Interviewer: The target is the bacterial small ribosomal subunit protein uS17: MPKKELIGRVVSDKMEKTIVVAVETKYPHPKYGKIIKKTNRFKAHDEENTSHTGDTVRIRESRPLSRDKRWELTEIVHKTL

The starting design is an 80-residue minibinder: DEELVASLAMIARDAFERHRLARQFRAFIPMLRAVLRSKEPDPEYPMRGENFSMRIRRRNGVLTITLAAPDMETDITIDQ

The two are predicted to dock like this:
Amino acid sequence: MPKKELIGRVVSDKMEKTIVVAVETKYPHPKYGKIIKKTNRFKAHDEENTSHTGDTVRIRESRPLSRDKRWELTEIVHKTL
Amino acid sequence: DEELVASLAMIARDAFERHRLARQFRAFIPMLRAVLRSKEPDPEYPMRGENFSMRIRRRNGVLTITLAAPDMETDITIDQ
């Protein structure tokens, strides 16, 4: 069974070995021409503290590492310089 | 209006299903309608459960829906 993977942006790196990743989806409003924005924020494990706020990362669903953490960092797609 | 309610309900349903909050989703629709129909300048309608919280707020022409669970937080916004 393939584990789910998501691409998002790191919005917090303040916790030891843990990042918060925001994954955003945009939906056009059919009648008003406005955009509905849904942002999901996940806690992901970053064992080496390699990613930082602003980076674009890939996370993969993992076994629960804690009640709050069910994802792990697999790749830094783009580092913010 | 009811088209906005239907669109937001569809978008939010995934988050409620992911957190197994089907009963709470049934309360979400009337809460959303209450916020949209409110004559107050900045209406806010919170709901809290044992392992989740939800808030529907309208302020300065922006409608915000927040669902927070231990493992994930979901924000849905639309600039009206």

Where do they meet?

Designer: The binder's fourth strand pairs, backbone to backbone, with target Lys37, Thr39 and Arg41. Its first helix lies against target Tyr27, Ile36 and Lys38, and a binder loop reaches target Asp68 and Arg70. All structures and binding effects here come from computation, not measurement.

Interviewer: What would you expect from valine in place of Thr77 and histidine in place of Ile78, on the fourth strand?

Designer: Probably no change in binding. Val77 keeps the hydrogen bond to target Lys37, which needs only backbone. His78 still meets target Ile36 but gives up the isoleucine's contacts with His29 and Lys34, apparently at little cost. The starting design remains the running best.

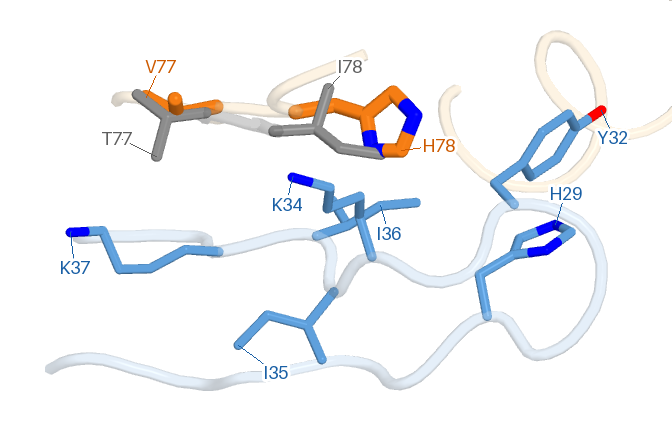
Valine at 77 and histidine at 78 near target His29, Ile36 and Lys37, with old side chains gray, new ones orange and target residues blue. In every panel, a dashed line is a polar contact in that particular model; a bond that most other predictions lack is treated as absent in the text.

Interviewer: Is a variant with valine in place of Ile11 and glutamate in place of Asp14, in the first helix, a better binder?

Designer: No, they are predicted to be on par. The smaller valine still reaches target Tyr27, Ile36 and Lys38. The longer glutamate turns a glancing contact with Lys38 into a salt bridge, without any net benefit.

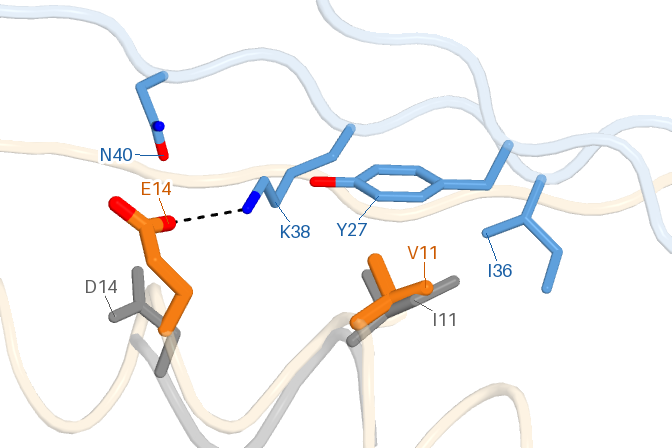
Valine at 11 and glutamate at 14 with target Tyr27, Ile36 and Lys38.

Interviewer: Suppose phenylalanine in place of Ser7, in that helix, accompanies the same glutamate in place of Asp14. Would binding suffer?

Designer: No, it should be about as good as before. Serine only grazes target Pro30 and Ile36, whereas the ring rests against both and Tyr27. Glu14 forms no salt bridge this time. Extra contact alone doesn't guarantee a gain.

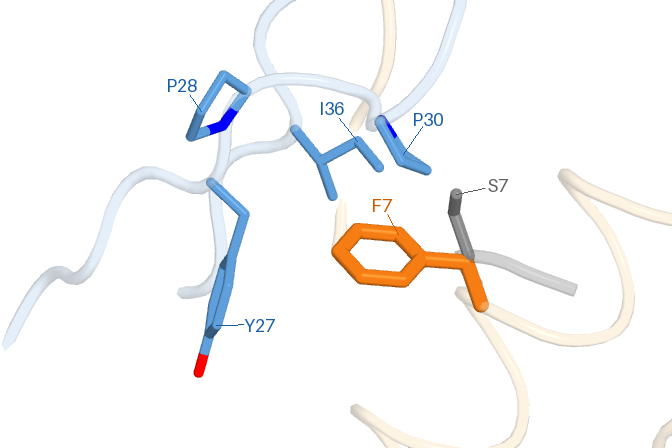
Phenylalanine at 7 beside target Tyr27, Pro30 and Ile36.

Interviewer: Would asparagine in place of Asp71, in the loop, and tyrosine in place of Ile76, on the fourth strand, be preferred?

Designer: No, the running best is predicted to bind far better, and the variant can't be placed reliably. Asparagine removes the charge that pairs with target Arg70, and tyrosine adds bulk where isoleucine lies against target Lys38. Either could be responsible.

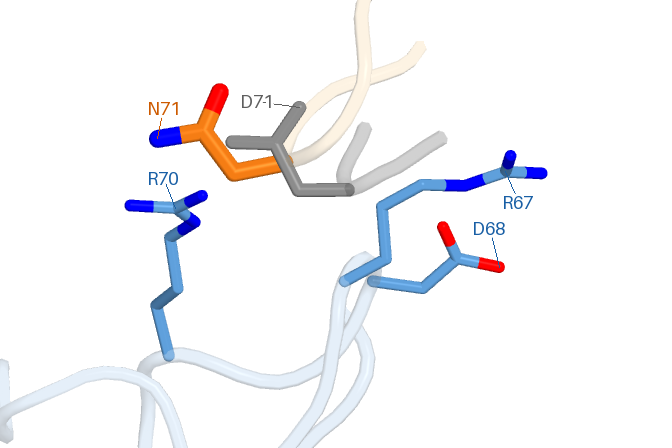
Asparagine at 71 with target Arg67, Asp68 and Arg70.

Interviewer: Would aspartate in place of Arg18, in the first helix, with serine in place of Asp71 outcompete the running best?

Designer: No, it would plausibly lose by a wide margin. Its position on the target is uncertain. One edit reverses a charge that only brushes target Asn40, and the other removes the partner of target Arg70. Their effects can't be separated here.

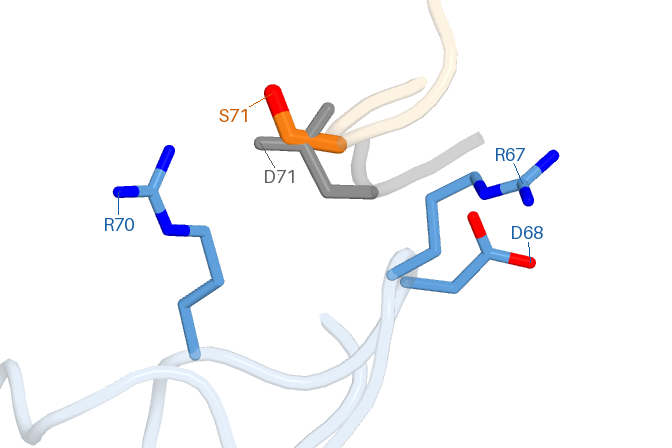
Serine at 71 with target Arg67, Asp68 and Arg70.

Interviewer: Good or bad for binding: glutamine in place of Ser7 and tyrosine in place of Pro70, in the loop?

Designer: Bad, by the prediction. Gln7 hydrogen-bonds to the backbone of target Pro28 and touches Ile36, while Tyr70 merely skims Arg67, Asp68 and Arg70. Binder Glu73 loses its salt bridge to target Arg41, though new bonds appear elsewhere. Losing proline's rigidity may matter, but the contacts don't settle it.

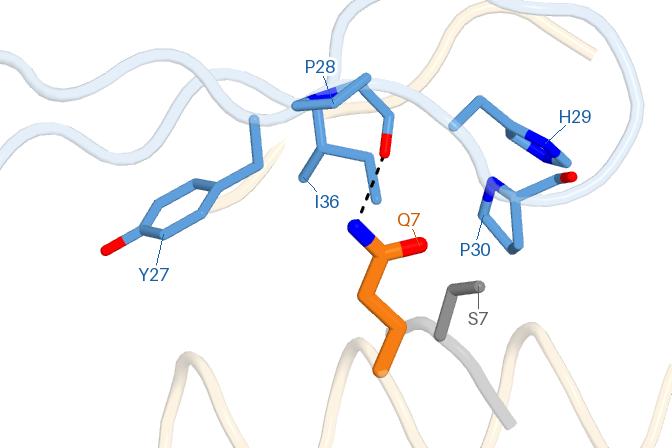
Glutamine at 7 near target Pro28 and Ile36.

Interviewer: What should tryptophan in place of Glu73 and tyrosine in place of Ile76 do to binding?

Designer: Probably weaken it. No dependable arrangement emerges. Glu73 holds target Arg41 through both backbone and charge, and tryptophan can't supply the charge. Two large rings may also crowd the paired strands.

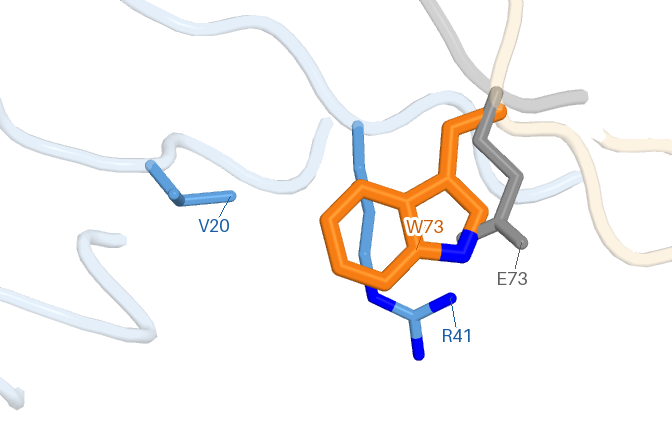
Tryptophan at 73 with target Val20 and Arg41.

Interviewer: Do aspartate in place of Asn51, in a loop, and alanine in place of Ile78 make a better binder?

Designer: Yes, the prediction favors it, and it becomes the running best. Asp51 brings a negative charge just within reach of target Arg67. Ala78 keeps only the Ile36 contact, but binder Leu4 now meets target Pro30, Pro70 meets Arg67, and Asp79 hydrogen-bonds to His29. Perhaps the smaller side chain lets the binder settle differently. The Glu73 salt bridge is lost even as the design improves.

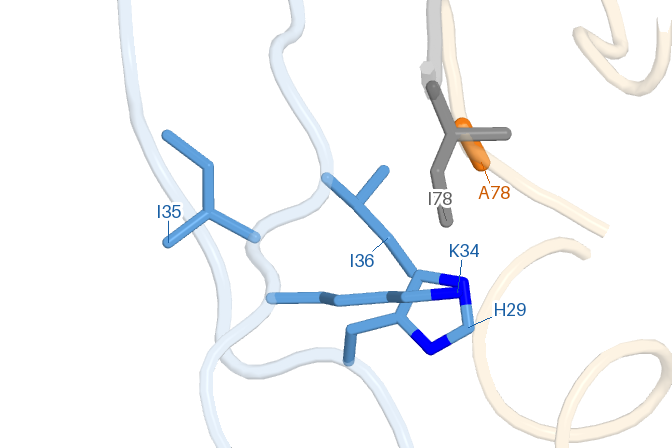
Alanine at 78 near target His29, Lys34 and Ile36.

Interviewer: Suppose we have leucine in place of Ile11. Would it be a poorer binder?

Designer: Yes, a poorer one in the model. Leucine still touches target Tyr27 and Ile36, but meets Lys38 through a backbone hydrogen bond instead of packing. Binder Glu3 and Leu4 lose target Pro30, and Ala78 loses Ile36. Since valine is tolerated, branching close to the backbone may be what seats this helix.

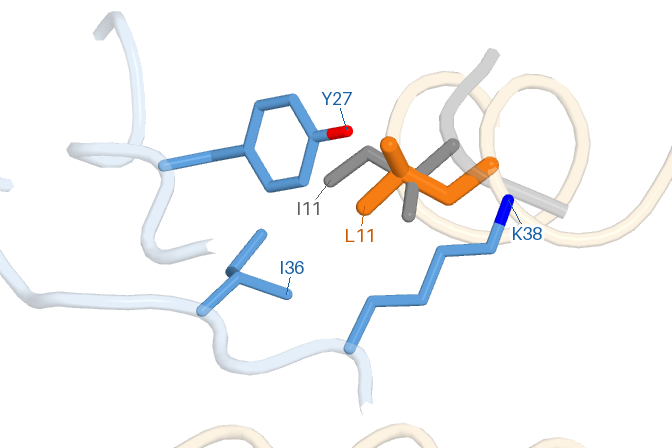
Leucine at 11 with target Tyr27, Ile36 and Lys38.

Interviewer: Would histidine in place of Ile11 and lysine in place of Arg18 be preferred?

Designer: No, the running best is expected to bind far better. His11 keeps target Tyr27 and Ile36 but loses Lys38, and the same Pro30 and Ile36 contacts vanish elsewhere as with leucine. Arg18 already sits near target Lys4, and Lys18 is close to Lys38 too. Poor fit and charge repulsion could both contribute.

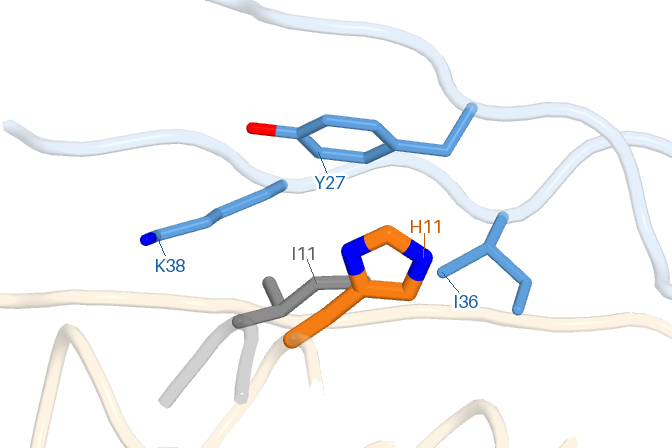
Histidine at 11 with target Tyr27, Ile36 and Lys38.

Interviewer: Would valine in place of Pro70 and glutamate in place of Asp71 outcompete the running best?

Designer: Plausibly not, as they look evenly matched. Valine preserves the contact with target Arg67. Glu71 touches target Arg70 but drops the salt bridge and the Asp68 contact, while Glu73 regains its bridge to Arg41. So proline isn't indispensable.

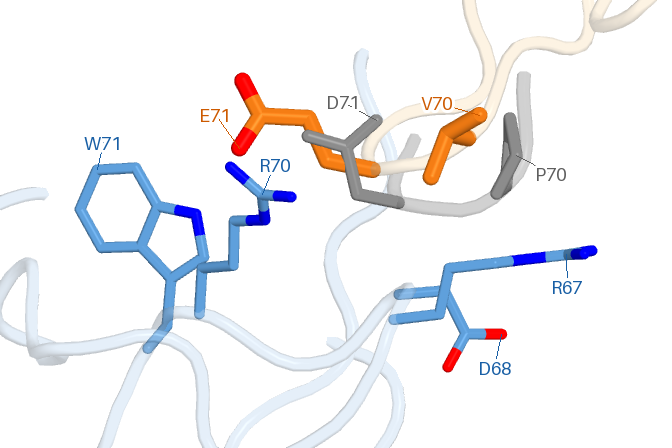
Valine at 70 and glutamate at 71 near target Arg67, Asp68 and Arg70.

Interviewer: Good or bad: serine in place of Asp71, by itself?

Designer: Neither, by the prediction. Serine gives up the bridge to target Arg70 and makes only faint contacts, so that bridge looks dispensable. This casts suspicion on Asp18 in the earlier pair, although the background differs.

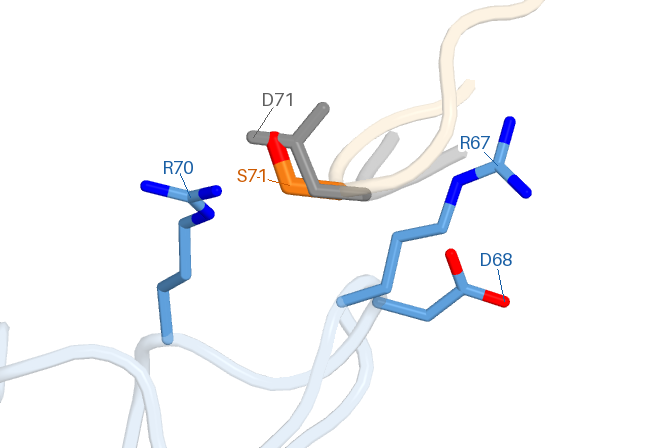
Serine at 71 beside target Arg67, Asp68 and Arg70.

Interviewer: What would you expect from glycine in place of Asp51?

Designer: Probably nothing. The slight touch on target Arg67 disappears, and Glu73 again bridges to Arg41. With the aspartate expendable, Ala78 is the likelier source of the earlier gain.

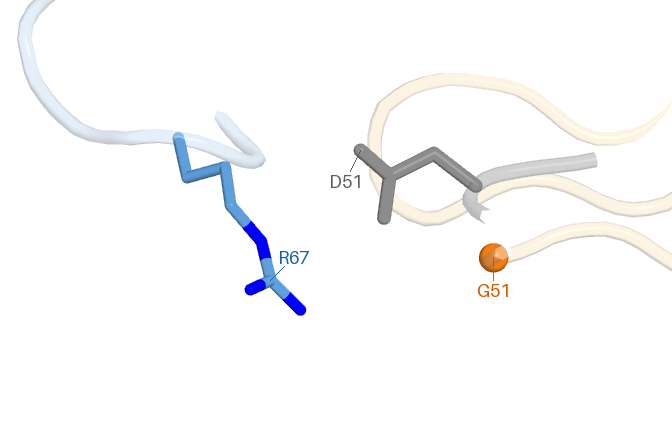
Glycine at 51 with target Arg67.

Interviewer: Does tyrosine in place of both Ile11 and Ile76 give a better binder?

Designer: No, a far poorer one is predicted, with no trustworthy placement. Both isoleucines lie against target Lys38, and Ile11 also against Tyr27 and Ile36. I suspect that this shared space can't take the rings.

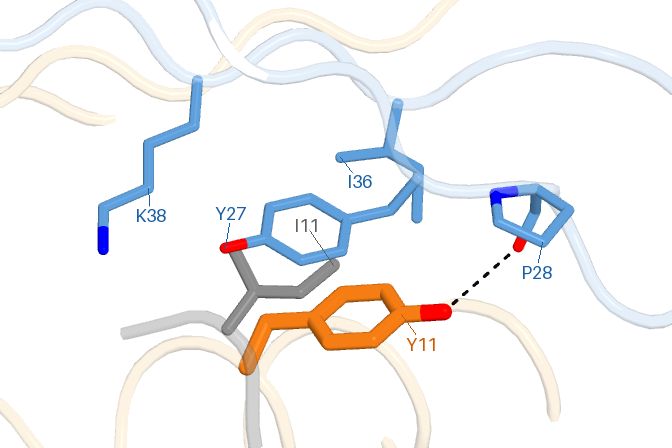
Tyrosine at 11 near target Tyr27, Ile36 and Lys38.

Interviewer: Suppose we have tryptophan in place of Ile76 and tyrosine in place of Ala78. Would binding be poorer?

Designer: Yes, far poorer in the prediction, and the complex is again uncertain. Compact side chains against target Lys38 and Ile36 become bulky ones, which may hold the strands apart. Every variant with a ring at 76 has fared worse, though always alongside another edit.

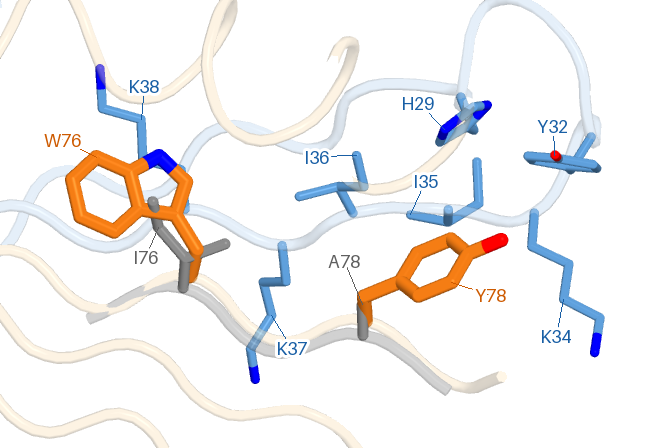
Tryptophan at 76 and tyrosine at 78 near target His29, Ile36 and Lys38.

Interviewer: Would aspartate in place of Ser7 and alanine in place of Pro70 be preferred?

Designer: No, the running best should bind far better. Asp7 hydrogen-bonds to target His29, but binder Leu4 loses His29 and Pro30, and Glu3 trades Pro30 for a salt bridge with Lys31. Ala70 hardly reaches target Arg67. The new polar bonds seem poor compensation for the lost packing.

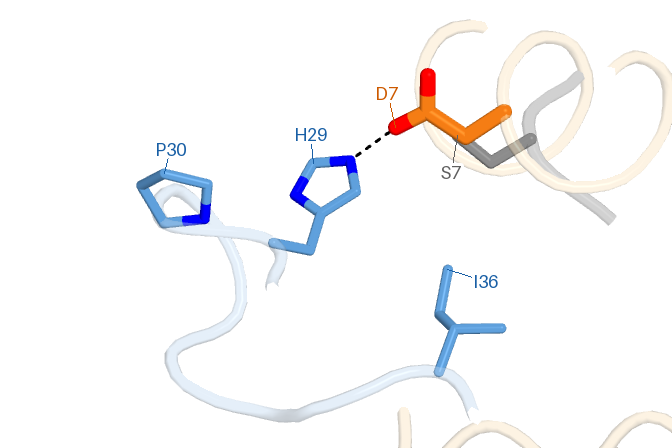
Aspartate at 7 with target His29, Pro30 and Ile36.

Interviewer: Would serine in place of Pro46, on the first strand, outcompete the running best?

Designer: Yes, plausibly it would, and it takes over as the running best. Neither residue makes steady contact with the target. Binder Arg18 is no longer close to target Lys4, but contacts explain little here. Serine restores a backbone hydrogen-bond donor, which may steady the binder's own sheet.

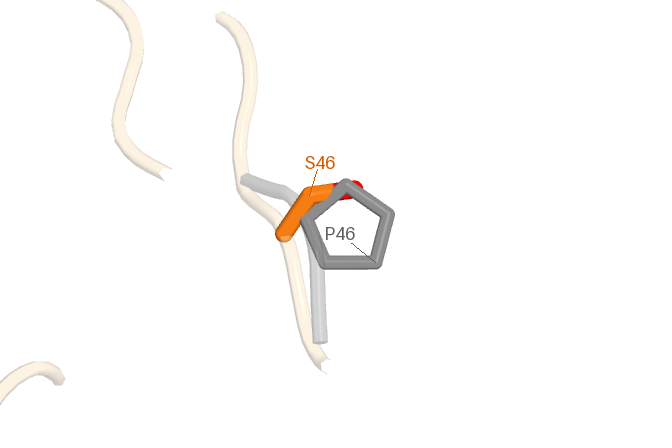
Serine at 46, with no target residue close enough to draw.

Interviewer: Good or bad: phenylalanine in place of Ala15, in the first helix, and leucine in place of Met72, on the fourth strand?

Designer: Good, according to the prediction, so both join the running best. Leu72 keeps methionine's contacts with target Asn40 and Phe42, using a less flexible side chain. Phe15, like alanine, has no steady target contact and might reinforce the binder's fold. Binder Asp51 also gains a salt bridge to target Arg67. Neither edit can be credited alone.

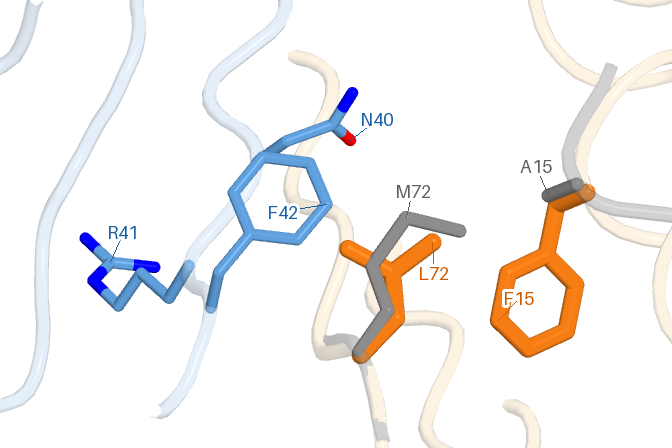
Phenylalanine at 15 and leucine at 72, with target Asn40, Arg41 and Phe42.

Interviewer: What would you expect from methionine in place of Glu3, in the first helix, and leucine in place of Pro70?

Designer: Probably much weaker binding. Met3 keeps the contact with target Pro30 but removes a negative charge facing a positive surface. Leu70 only grazes target Arg67, and Asp71 loses its bridge to Arg70. That bridge was expendable before, so the contacts don't fully explain the drop.

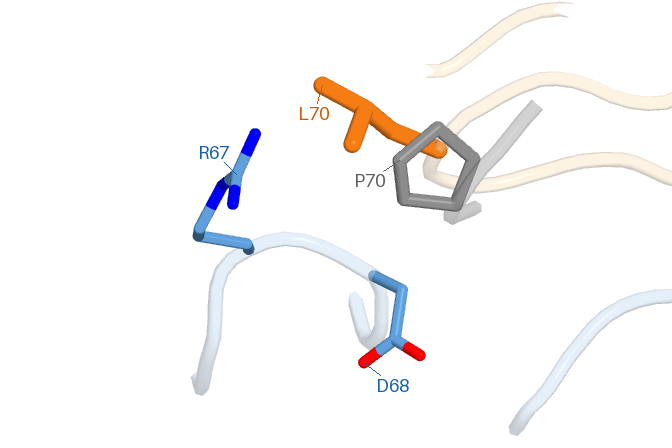
Leucine at 70 near target Arg67 and Asp68.

Interviewer: Which design comes out best overall?

Designer: The one carrying Phe15, Ser46, Asp51, Leu72 and Ala78: DEELVASLAMIARDFFERHRLARQFRAFIPMLRAVLRSKEPDPEYSMRGEDFSMRIRRRNGVLTITLAAPDLETDITADQ

It is predicted to bind far better than the start, with a confidently modelled interface, although binder Arg18 is again near target Lys4.

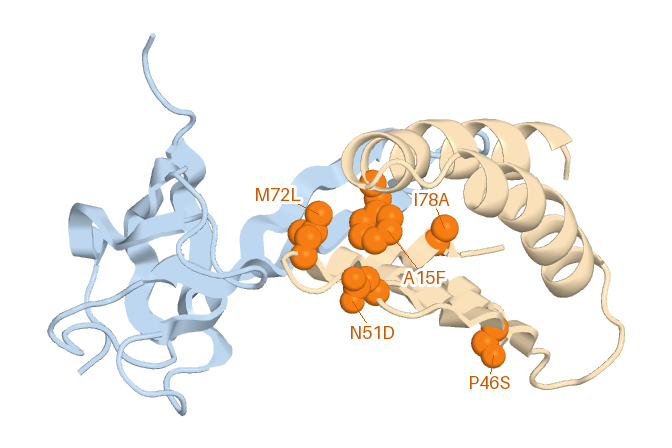
The final complex, target pale blue and binder pale orange, with side chains that differ from the start as orange spheres.

Interviewer: So what does this target want from a binder?

Designer: The predictions favor a strand whose residues 73, 75 and 77 pair through the backbone with target Arg41, Thr39 and Lys37. Along it, they favor leucine at 72 against Phe42, threonine at 74 bonding to Asn40, aspartate at 75 facing Arg41, isoleucine at 76 against Lys38, and a small residue at 78 over Ile36.

In the helix, they favor isoleucine or valine at 11, with Leu8 on target Ile36 and Leu4 on His29 and Pro30. In the loops, proline or valine at 70 suits target Arg67. Acidic residues at 51 and 71 complement the target's arginines, but each proved replaceable when edited alone. Away from the interface, serine beats proline at 46.

The predictions disfavor leucine at 11 and, on the evidence of paired edits only, rings at 11 or 76, aspartate or lysine at 18, and new polar bonds gained at the expense of the helix's packing.